The target was the copper chaperone PCu(A)C from Balneatrix alpica.

Target sequence: MLKPLFNAALLCSAFLSASALAEVHITDAALRAIPPGAPNTAAFMTLHNDGDQAQVLVEVKVSQLAVKSVELHESSIQDGTMQMRQLQALEIPAKGEVTLQPGGLHVMLIGLQEALSQPQYEFTLVWASGDQQSVLVPVKEINKAEHSHSH

Starting minibinder sequence: MEILFESKEYFDKYGDTATYEFVDEDDPDVISTINVKIKDDKITLFYFGDEDPEKIKEQVKKVIKELKEKLGDDDIEDKVVVYAGGYLDFLQ

This is the structural model for those sequences.
Amino acid sequence: MLKPLFNAALLCSAFLSASALAEVHITDAALRAIPPGAPNTAAFMTLHNDGDQAQVLVEVKVSQLAVKSVELHESSIQDGTMQMRQLQALEIPAKGEVTLQPGGLHVMLIGLQEALSQPQYEFTLVWASGDQQSVLVPVKEINKAEHSHSH
Amino acid sequence: MEILFESKEYFDKYGDTATYEFVDEDDPDVISTINVKIKDDKITLFYFGDEDPEKIKEQVKKVIKELKEKLGDDDIEDKVVVYAGGYLDFLQ
């Protein structure tokens, strides 16, 4: 019987058309609140790629802040030892997501020359394609990773 | 408990700051961070993370040990000030 499958196929076709144009979107963005005078902080977010192509994040800018550097970092456990390293780029797989969180992937703000006086800051994500994307990142108290809820 | 070492490059690259992260072996989702600021012969440790005073104390000791090696100075405790928001009294 083709009628039930045909109706489901029409609905799927409508959604597939919309989904085929999906791009990276950001949820759960937060900039860790720090006391005045602290030189470094980190930002976290979840990046969702609903598209058919991997997207590569190559730079993050926070033009509202006087800061010496904004870097992509990864913390991981290797042979029972925690290690941190700077990344030159971060790939968001096609049809996948990447979570930046404490103890894992994160955006480091290094050498802050001013206090975090605003409730939120605009982050500019620079993609390998040359596209730029802005996201408002609220300042929050962050003491624990939250990725356990996404499973 | 493990010390997350930021590479020695932090001091070499930026001169006067470092970041150390700690993961609890029993709860790896709990992360503590110590920022180091060195200025005017003063070493300030800014603590962010788990509010457990015993964990804070142990993590501060580990950072001081690392700083002694990086700075080549075995006697820096007189220069160290720890800031943990409202938690400084737990370091007695």

Every structure and binding effect described here was predicted by a model, and none was measured in an experiment.

## Round 1: positions 5 and 48

We began with leucine in place of the binder's Phe5 and glutamate in place of its Phe48. Together they were predicted to boost binding, and the result became the parent sequence. Phe5 had only grazed the target's Met82 and Met84, whereas leucine settled against Ser75, Met82 and Gln83. Phe48 had covered the target's Arg32, Ile34 and Pro35, and glutamate kept only Pro35. Leucine's closer fit may have outweighed that loss, but neither edit was tested alone.

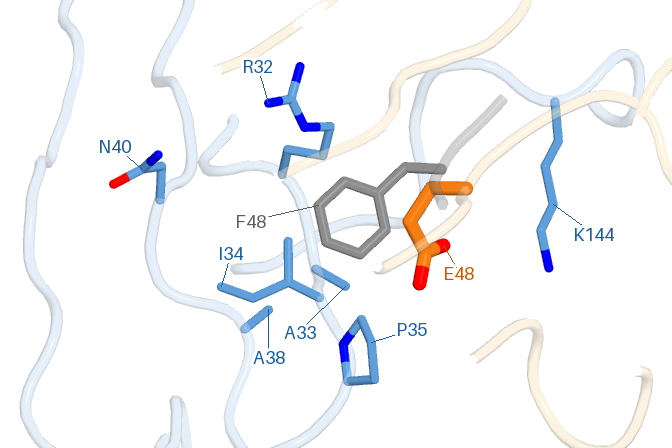
Glutamate in place of binder Phe48, with the old side chain gray, the new one orange, and target residues including Arg32, Ile34 and Pro35 blue. In every panel, a dashed line is a polar contact in that particular model; the text counts only contacts that most of the models share.

## Round 2: positions 46 and 51

Next the binder received valine in place of Phe46 and lysine in place of Glu51. This pair was predicted to diminish binding sharply and was dropped. Phe46 had lain across the target's loop at Pro35, Gly37, Ala38 and Pro39, while Glu51 had formed a salt bridge with the target's Lys144. The variant could not be placed reliably, and either the missing ring or the reversed charge could have been responsible.

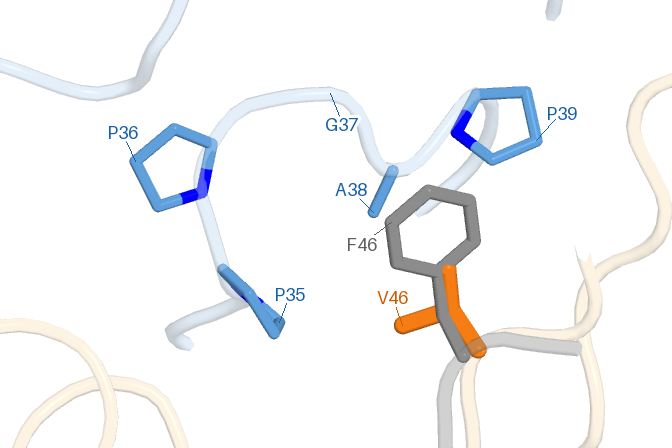
Valine in place of binder Phe46, beside the target loop from Pro35 to Pro39.

## Round 3: positions 9 and 46

Lysine in place of the binder's Glu9 came with valine in place of Phe46. Again the edits were predicted to diminish binding greatly, with no dependable pose. Glu9 had only brushed the target's Arg85 and Gln86, so suspicion fell on the shared valine, probably too small to cover the loop.

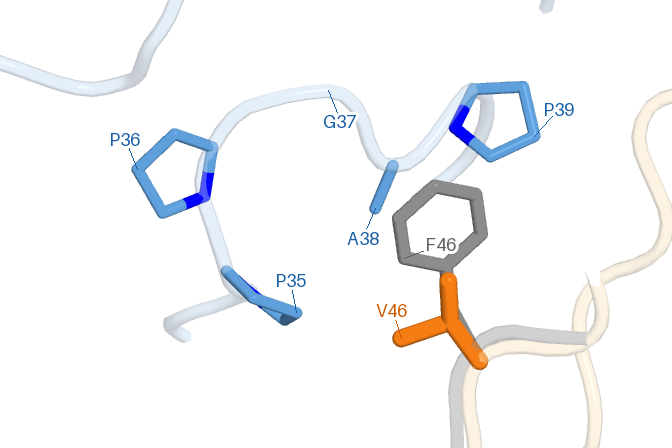
Valine in place of binder Phe46, overlaid on the parent's pose near target Pro35 to Pro39.

## Round 4: positions 5 and 13

The binder then took lysine in place of Leu5 and glutamate in place of Lys13. Binding was predicted to diminish steeply, and the parent sequence stood. Leu5 had rested against the target's Ser75, Met82 and Gln83, and Lys13 had formed a salt bridge with the target's Glu71. No trustworthy pose emerged, but a charge beside methionine and an acid facing another acid were both plausible costs.

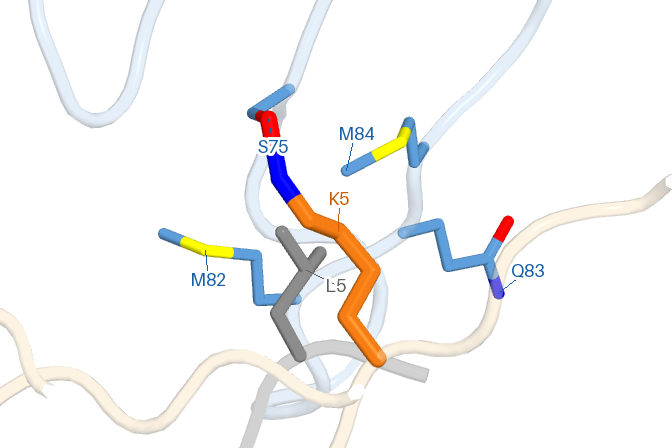
Lysine in place of binder Leu5, with target Ser75, Met82, Gln83 and Met84.

## Round 5: position 31

Tyrosine in place of Ile31, in a binder loop, was predicted to leave binding about the same and was not kept. Isoleucine had scarcely reached the target's Asn143. Tyrosine lay against the target's Pro102 and Lys144, with a backbone hydrogen bond to the latter. Losses elsewhere may have cancelled that gain, among them a salt bridge from binder Glu21 to target Arg32.

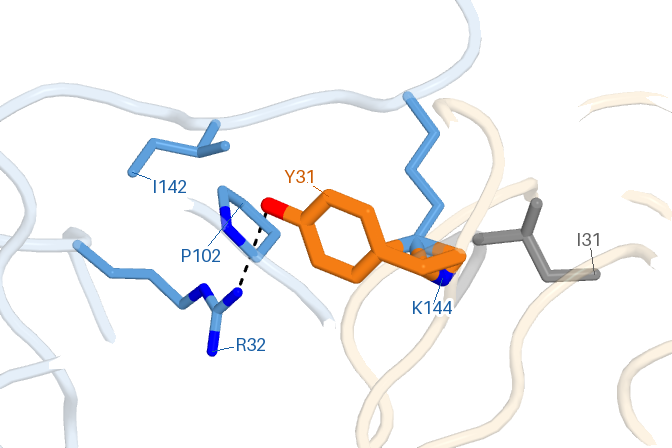
Tyrosine in place of binder Ile31, with target Arg32, Pro102 and Lys144.

## Round 6: positions 31 and 48

Tyrosine in place of the binder's Ile31 returned, now with leucine in place of Glu48. The combination was predicted to boost binding greatly, and both edits entered the parent sequence. Tyrosine touched the target's Arg32, Pro102, Lys144 and Ala145. Leucine traded glutamate's contact with target Pro35 for Arg32 and Ile34, adding a backbone hydrogen bond to Arg32.

Only leucine separated this design from the previous round's, so it made the difference with tyrosine present. A nonpolar side chain probably suited the target's Ile34 and the hydrocarbon stem of Arg32.

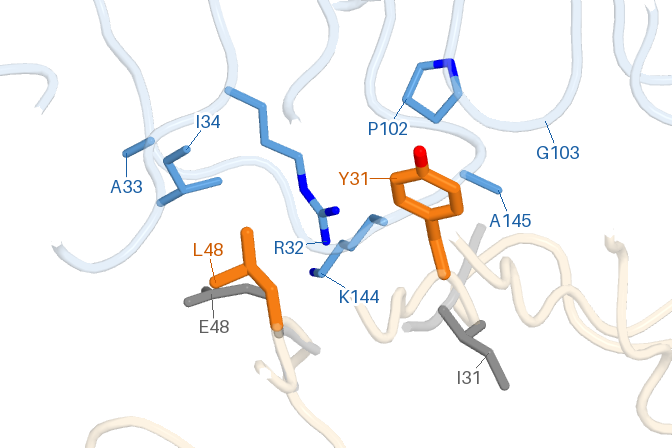
Tyrosine in place of binder Ile31 and leucine in place of Glu48, with target Arg32, Ile34, Pro102 and Lys144.

## Round 7: positions 5 and 21

Proline in place of Leu5 and arginine in place of Glu21, both in binder strands, were predicted to diminish binding severely. Leu5 had contacted the target's Ser75 and Met82 through Met84, while Glu21 had hydrogen-bonded to that serine and leaned on Met84. The rejected variant had no reliable pose. Proline may have distorted its strand, or arginine may have fitted poorly where the acid had been.

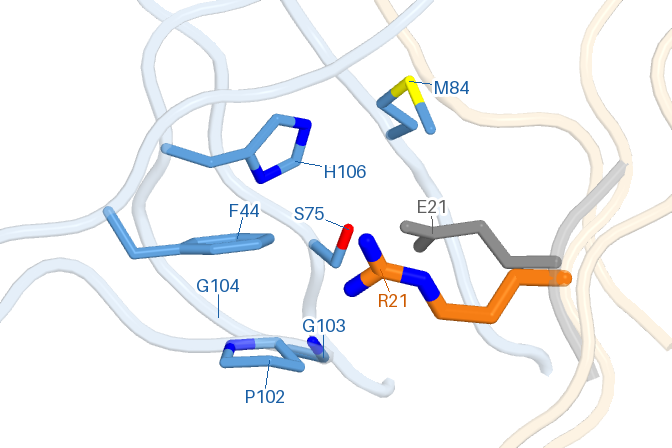
Arginine in place of binder Glu21, overlaid on the parent's pose near target Ser75, Met84 and Gly103.

## Round 8: position 31

With glutamate in place of the binder's Tyr31, binding was predicted to diminish sharply, so tyrosine stayed. The ring's contacts with the target's Arg32, Pro102, Lys144 and Ala145 shrank to a faint touch on Lys144, and binder Leu48 lost its backbone hydrogen bond to Arg32. Despite the positive charges nearby, this site apparently preferred nonpolar surface to an acid.

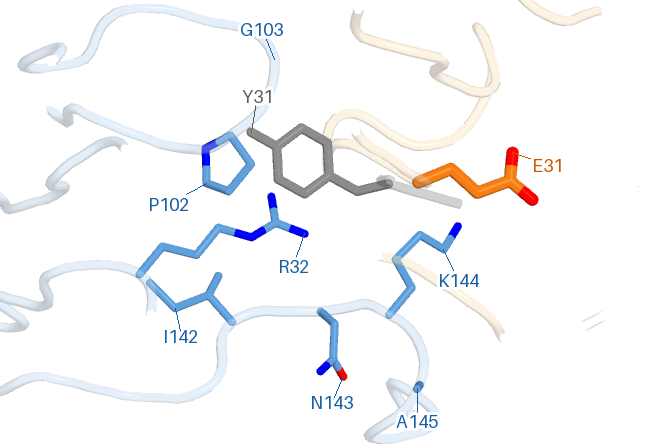
Glutamate in place of binder Tyr31, with target Arg32, Pro102, Lys144 and Ala145.

## Round 9: position 10

Isoleucine in place of Tyr10, in the binder's first helix, was predicted to boost binding and joined the parent sequence. Tyrosine had touched the target's His73, Met84, Met108 and Ile110. Isoleucine kept only His73 and Ile110, and binder Asn35 lost a hydrogen bond to the backbone of target Asn40. The contacts did not explain the gain.

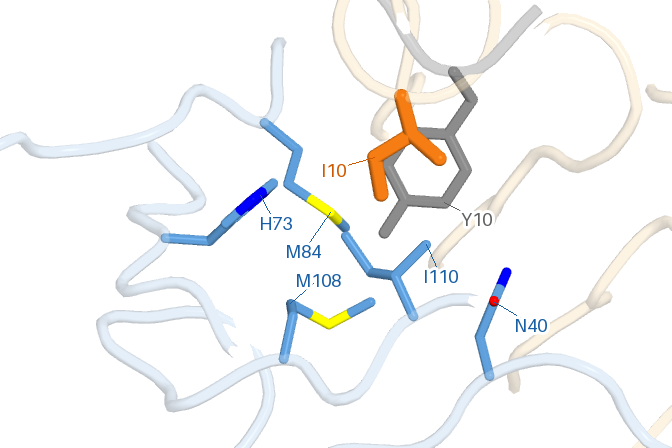
Isoleucine in place of binder Tyr10, with target His73, Met84, Met108 and Ile110.

## Round 10: position 10

What about phenylalanine in place of the binder's Ile10? It was predicted to diminish binding, and isoleucine remained. The ring restored contact with the target's Met84 and Met108, and binder Asn35 regained its hydrogen bond. Both aromatic residues thus touched more and fared worse, suggesting that a smaller aliphatic side chain fitted more comfortably.

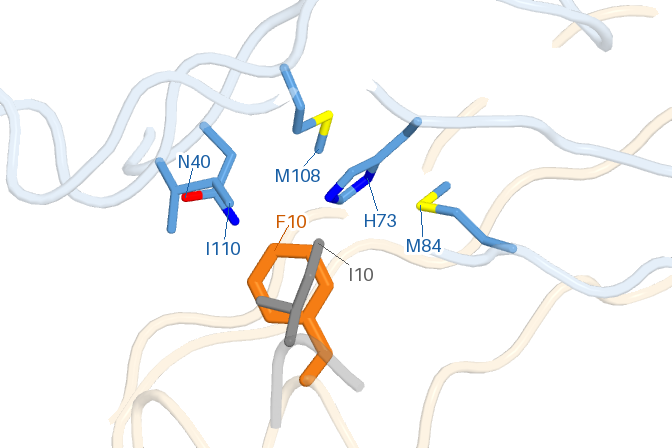
Phenylalanine in place of binder Ile10, with target His73, Met84, Met108 and Ile110.

## Round 11: positions 13 and 35

This round put glycine in place of the binder's Lys13 and glutamine in place of Asn35. The edits were predicted to diminish binding greatly and were discarded. Glutamine kept asparagine's contacts with target Pro39 and Asn40 and hydrogen-bonded to the Asn40 backbone. Glycine gave up the salt bridge to target Glu71, and although binder Lys8 took that over, Ile10 left the target's His73 and Ile110. Glycine, which tends to loosen helices, seemed the likelier cause.

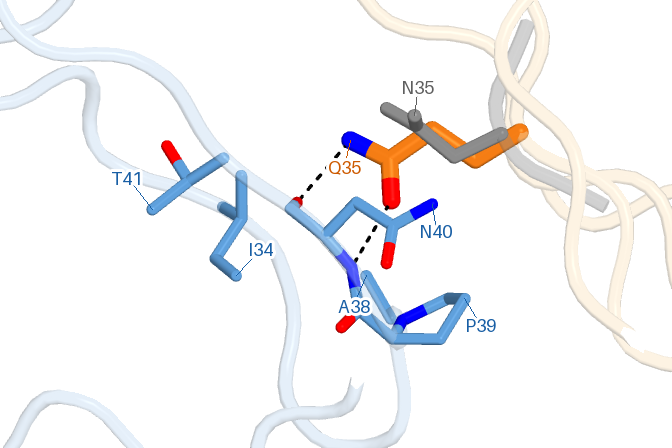
Glutamine in place of binder Asn35, with target Pro39 and Asn40.

## Round 12: positions 3 and 23

For lysine in place of the binder's Ile3 and alanine in place of Val23, predicted binding was essentially unchanged, and the parent sequence was retained. Ile3 had rested on target Met82, whereas lysine merely skimmed target Gly80. Position 23 hardly met the target before or after. Neither position seemed to bear much load.

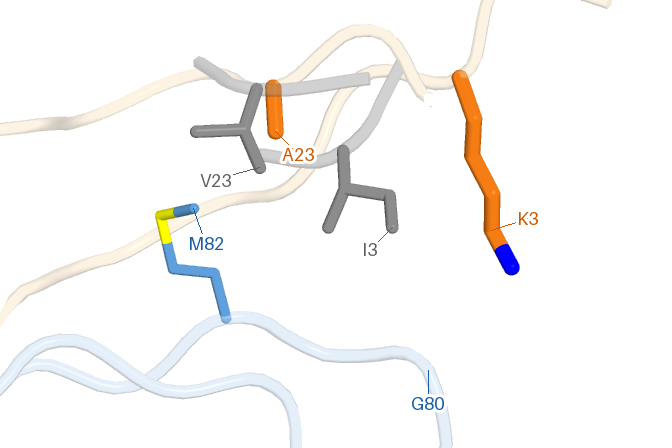
Lysine in place of binder Ile3 and alanine in place of Val23, with the old binder overlaid on the new pose near target Gly80 and Met82.

## Round 13: position 46

Threonine in place of the binder's Phe46 was predicted to diminish binding steeply and was set aside. Phenylalanine had spanned the target's Gly37, Ala38 and Pro39, but threonine reached only Pro35, and binder Lys37 lost its hydrogen bond to the backbone of target Gly37. This lone edit supported what the valine rounds had suggested: the loop favored a broad ring over a short, branched side chain.

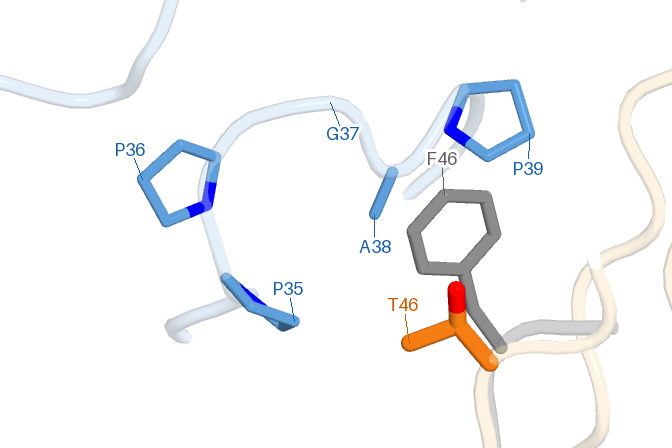
Threonine in place of binder Phe46, beside target Pro35 to Pro39.

## Round 14: positions 18 and 35

The binder next carried threonine in place of Ala18 and valine in place of Asn35. Binding was predicted to diminish by a wide margin, and neither edit was kept. Position 18 still grazed target Asn40, and position 35 still met Pro39 and Asn40, so local contacts explained little. The pose shifted, however, parting binder Tyr31 from target Lys144 and breaking the backbone hydrogen bond from binder Leu48 to target Arg32.

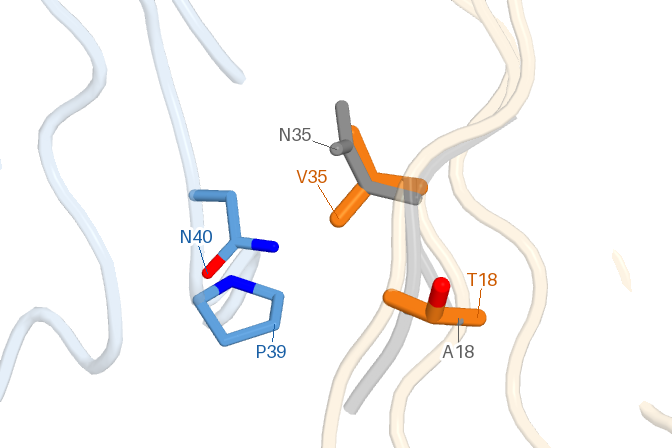
Valine in place of binder Asn35 and threonine in place of Ala18, with target Pro39 and Asn40.

## Round 15: positions 14 and 48

Leucine in place of the binder's Tyr14, with glutamate in place of Leu48, was predicted to diminish binding severely, leaving the parent sequence intact. Tyr14 had hydrogen-bonded to the target's Ser69 and Glu71 and covered Ile110. Leucine, lacking a hydroxyl, met only target Lys68. Glutamate gained a backbone hydrogen bond to target Asn143 but surrendered Arg32 and Ile34. Both edits may have contributed.

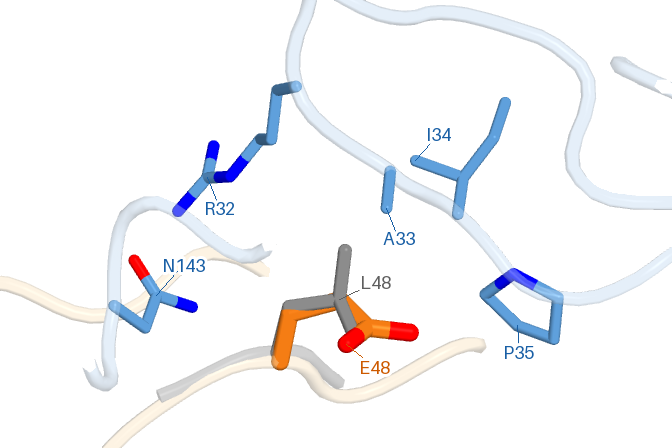
Glutamate in place of binder Leu48, with target Arg32, Ile34, Pro35 and Asn143.

## Round 16: position 17

Glutamine in place of Thr17, in the binder's second strand, was predicted to diminish binding greatly and was not adopted. Threonine's hydrogen bond to target Asn40 gave way to contact with Pro39. The binder's Tyr14 and Lys37 also lost hydrogen bonds to the target's Ser69 and Gly37, respectively. Despite some gains elsewhere, the longer side chain seemed a poor substitute for a short, well-placed hydroxyl.

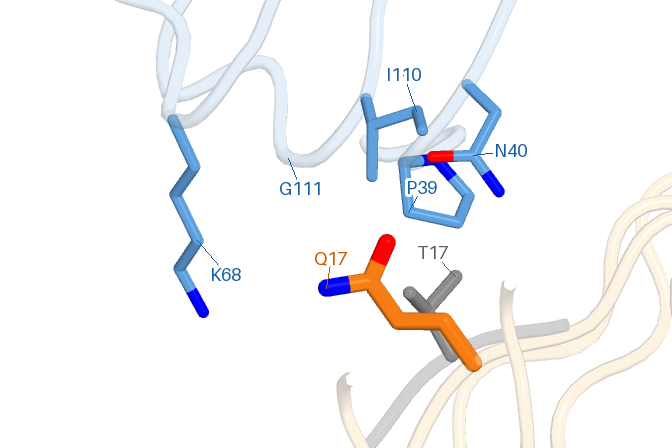
Glutamine in place of binder Thr17, with target Pro39, Asn40 and Lys68.

## What the predictions favored

The best design came from round 9 and was predicted to bind far better than the start, with a confidently modelled interface. It carried leucine in place of Phe5, isoleucine in place of Tyr10, tyrosine in place of Ile31 and leucine in place of Phe48.

Final sequence: MEILLESKEIFDKYGDTATYEFVDEDDPDVYSTINVKIKDDKITLFYLGDEDPEKIKEQVKKVIKELKEKLGDDDIEDKVVVYAGGYLDFLQ

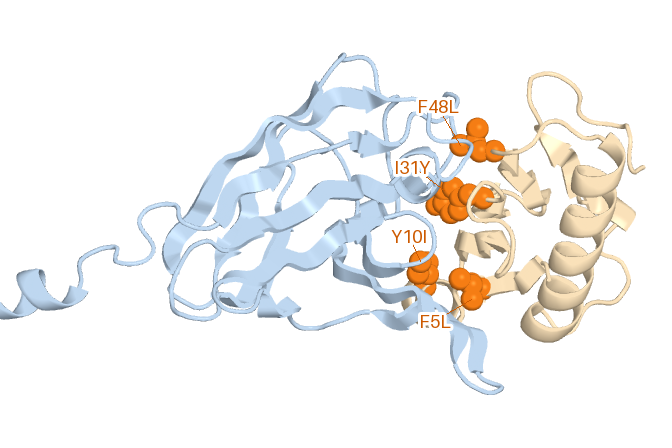
The whole final complex, with the target pale blue, the binder pale orange and the side chains that differ from the start as orange spheres.

The predictions favored a binder with an aromatic ring at position 46 over the target's Gly37 to Pro39, leucine at 48 against Arg32 and Ile34, and tyrosine at 31 beside Pro102 and Lys144. They preferred a compact aliphatic residue at binder position 10, facing the target's His73 and Ile110, and threonine at 17 to hydrogen-bond with Asn40. Less directly, paired edits supported the binder's Leu5 against target Met82, its Lys13 and Tyr14 around target Glu71, and its Glu21 near target Ser75.

The clearest things to avoid in the binder were small branched residues at 46, glutamate at 31 or in exchange for Leu48, aromatic rings at 10 and glutamine at 17. Extra contacts alone did not reliably boost predicted binding.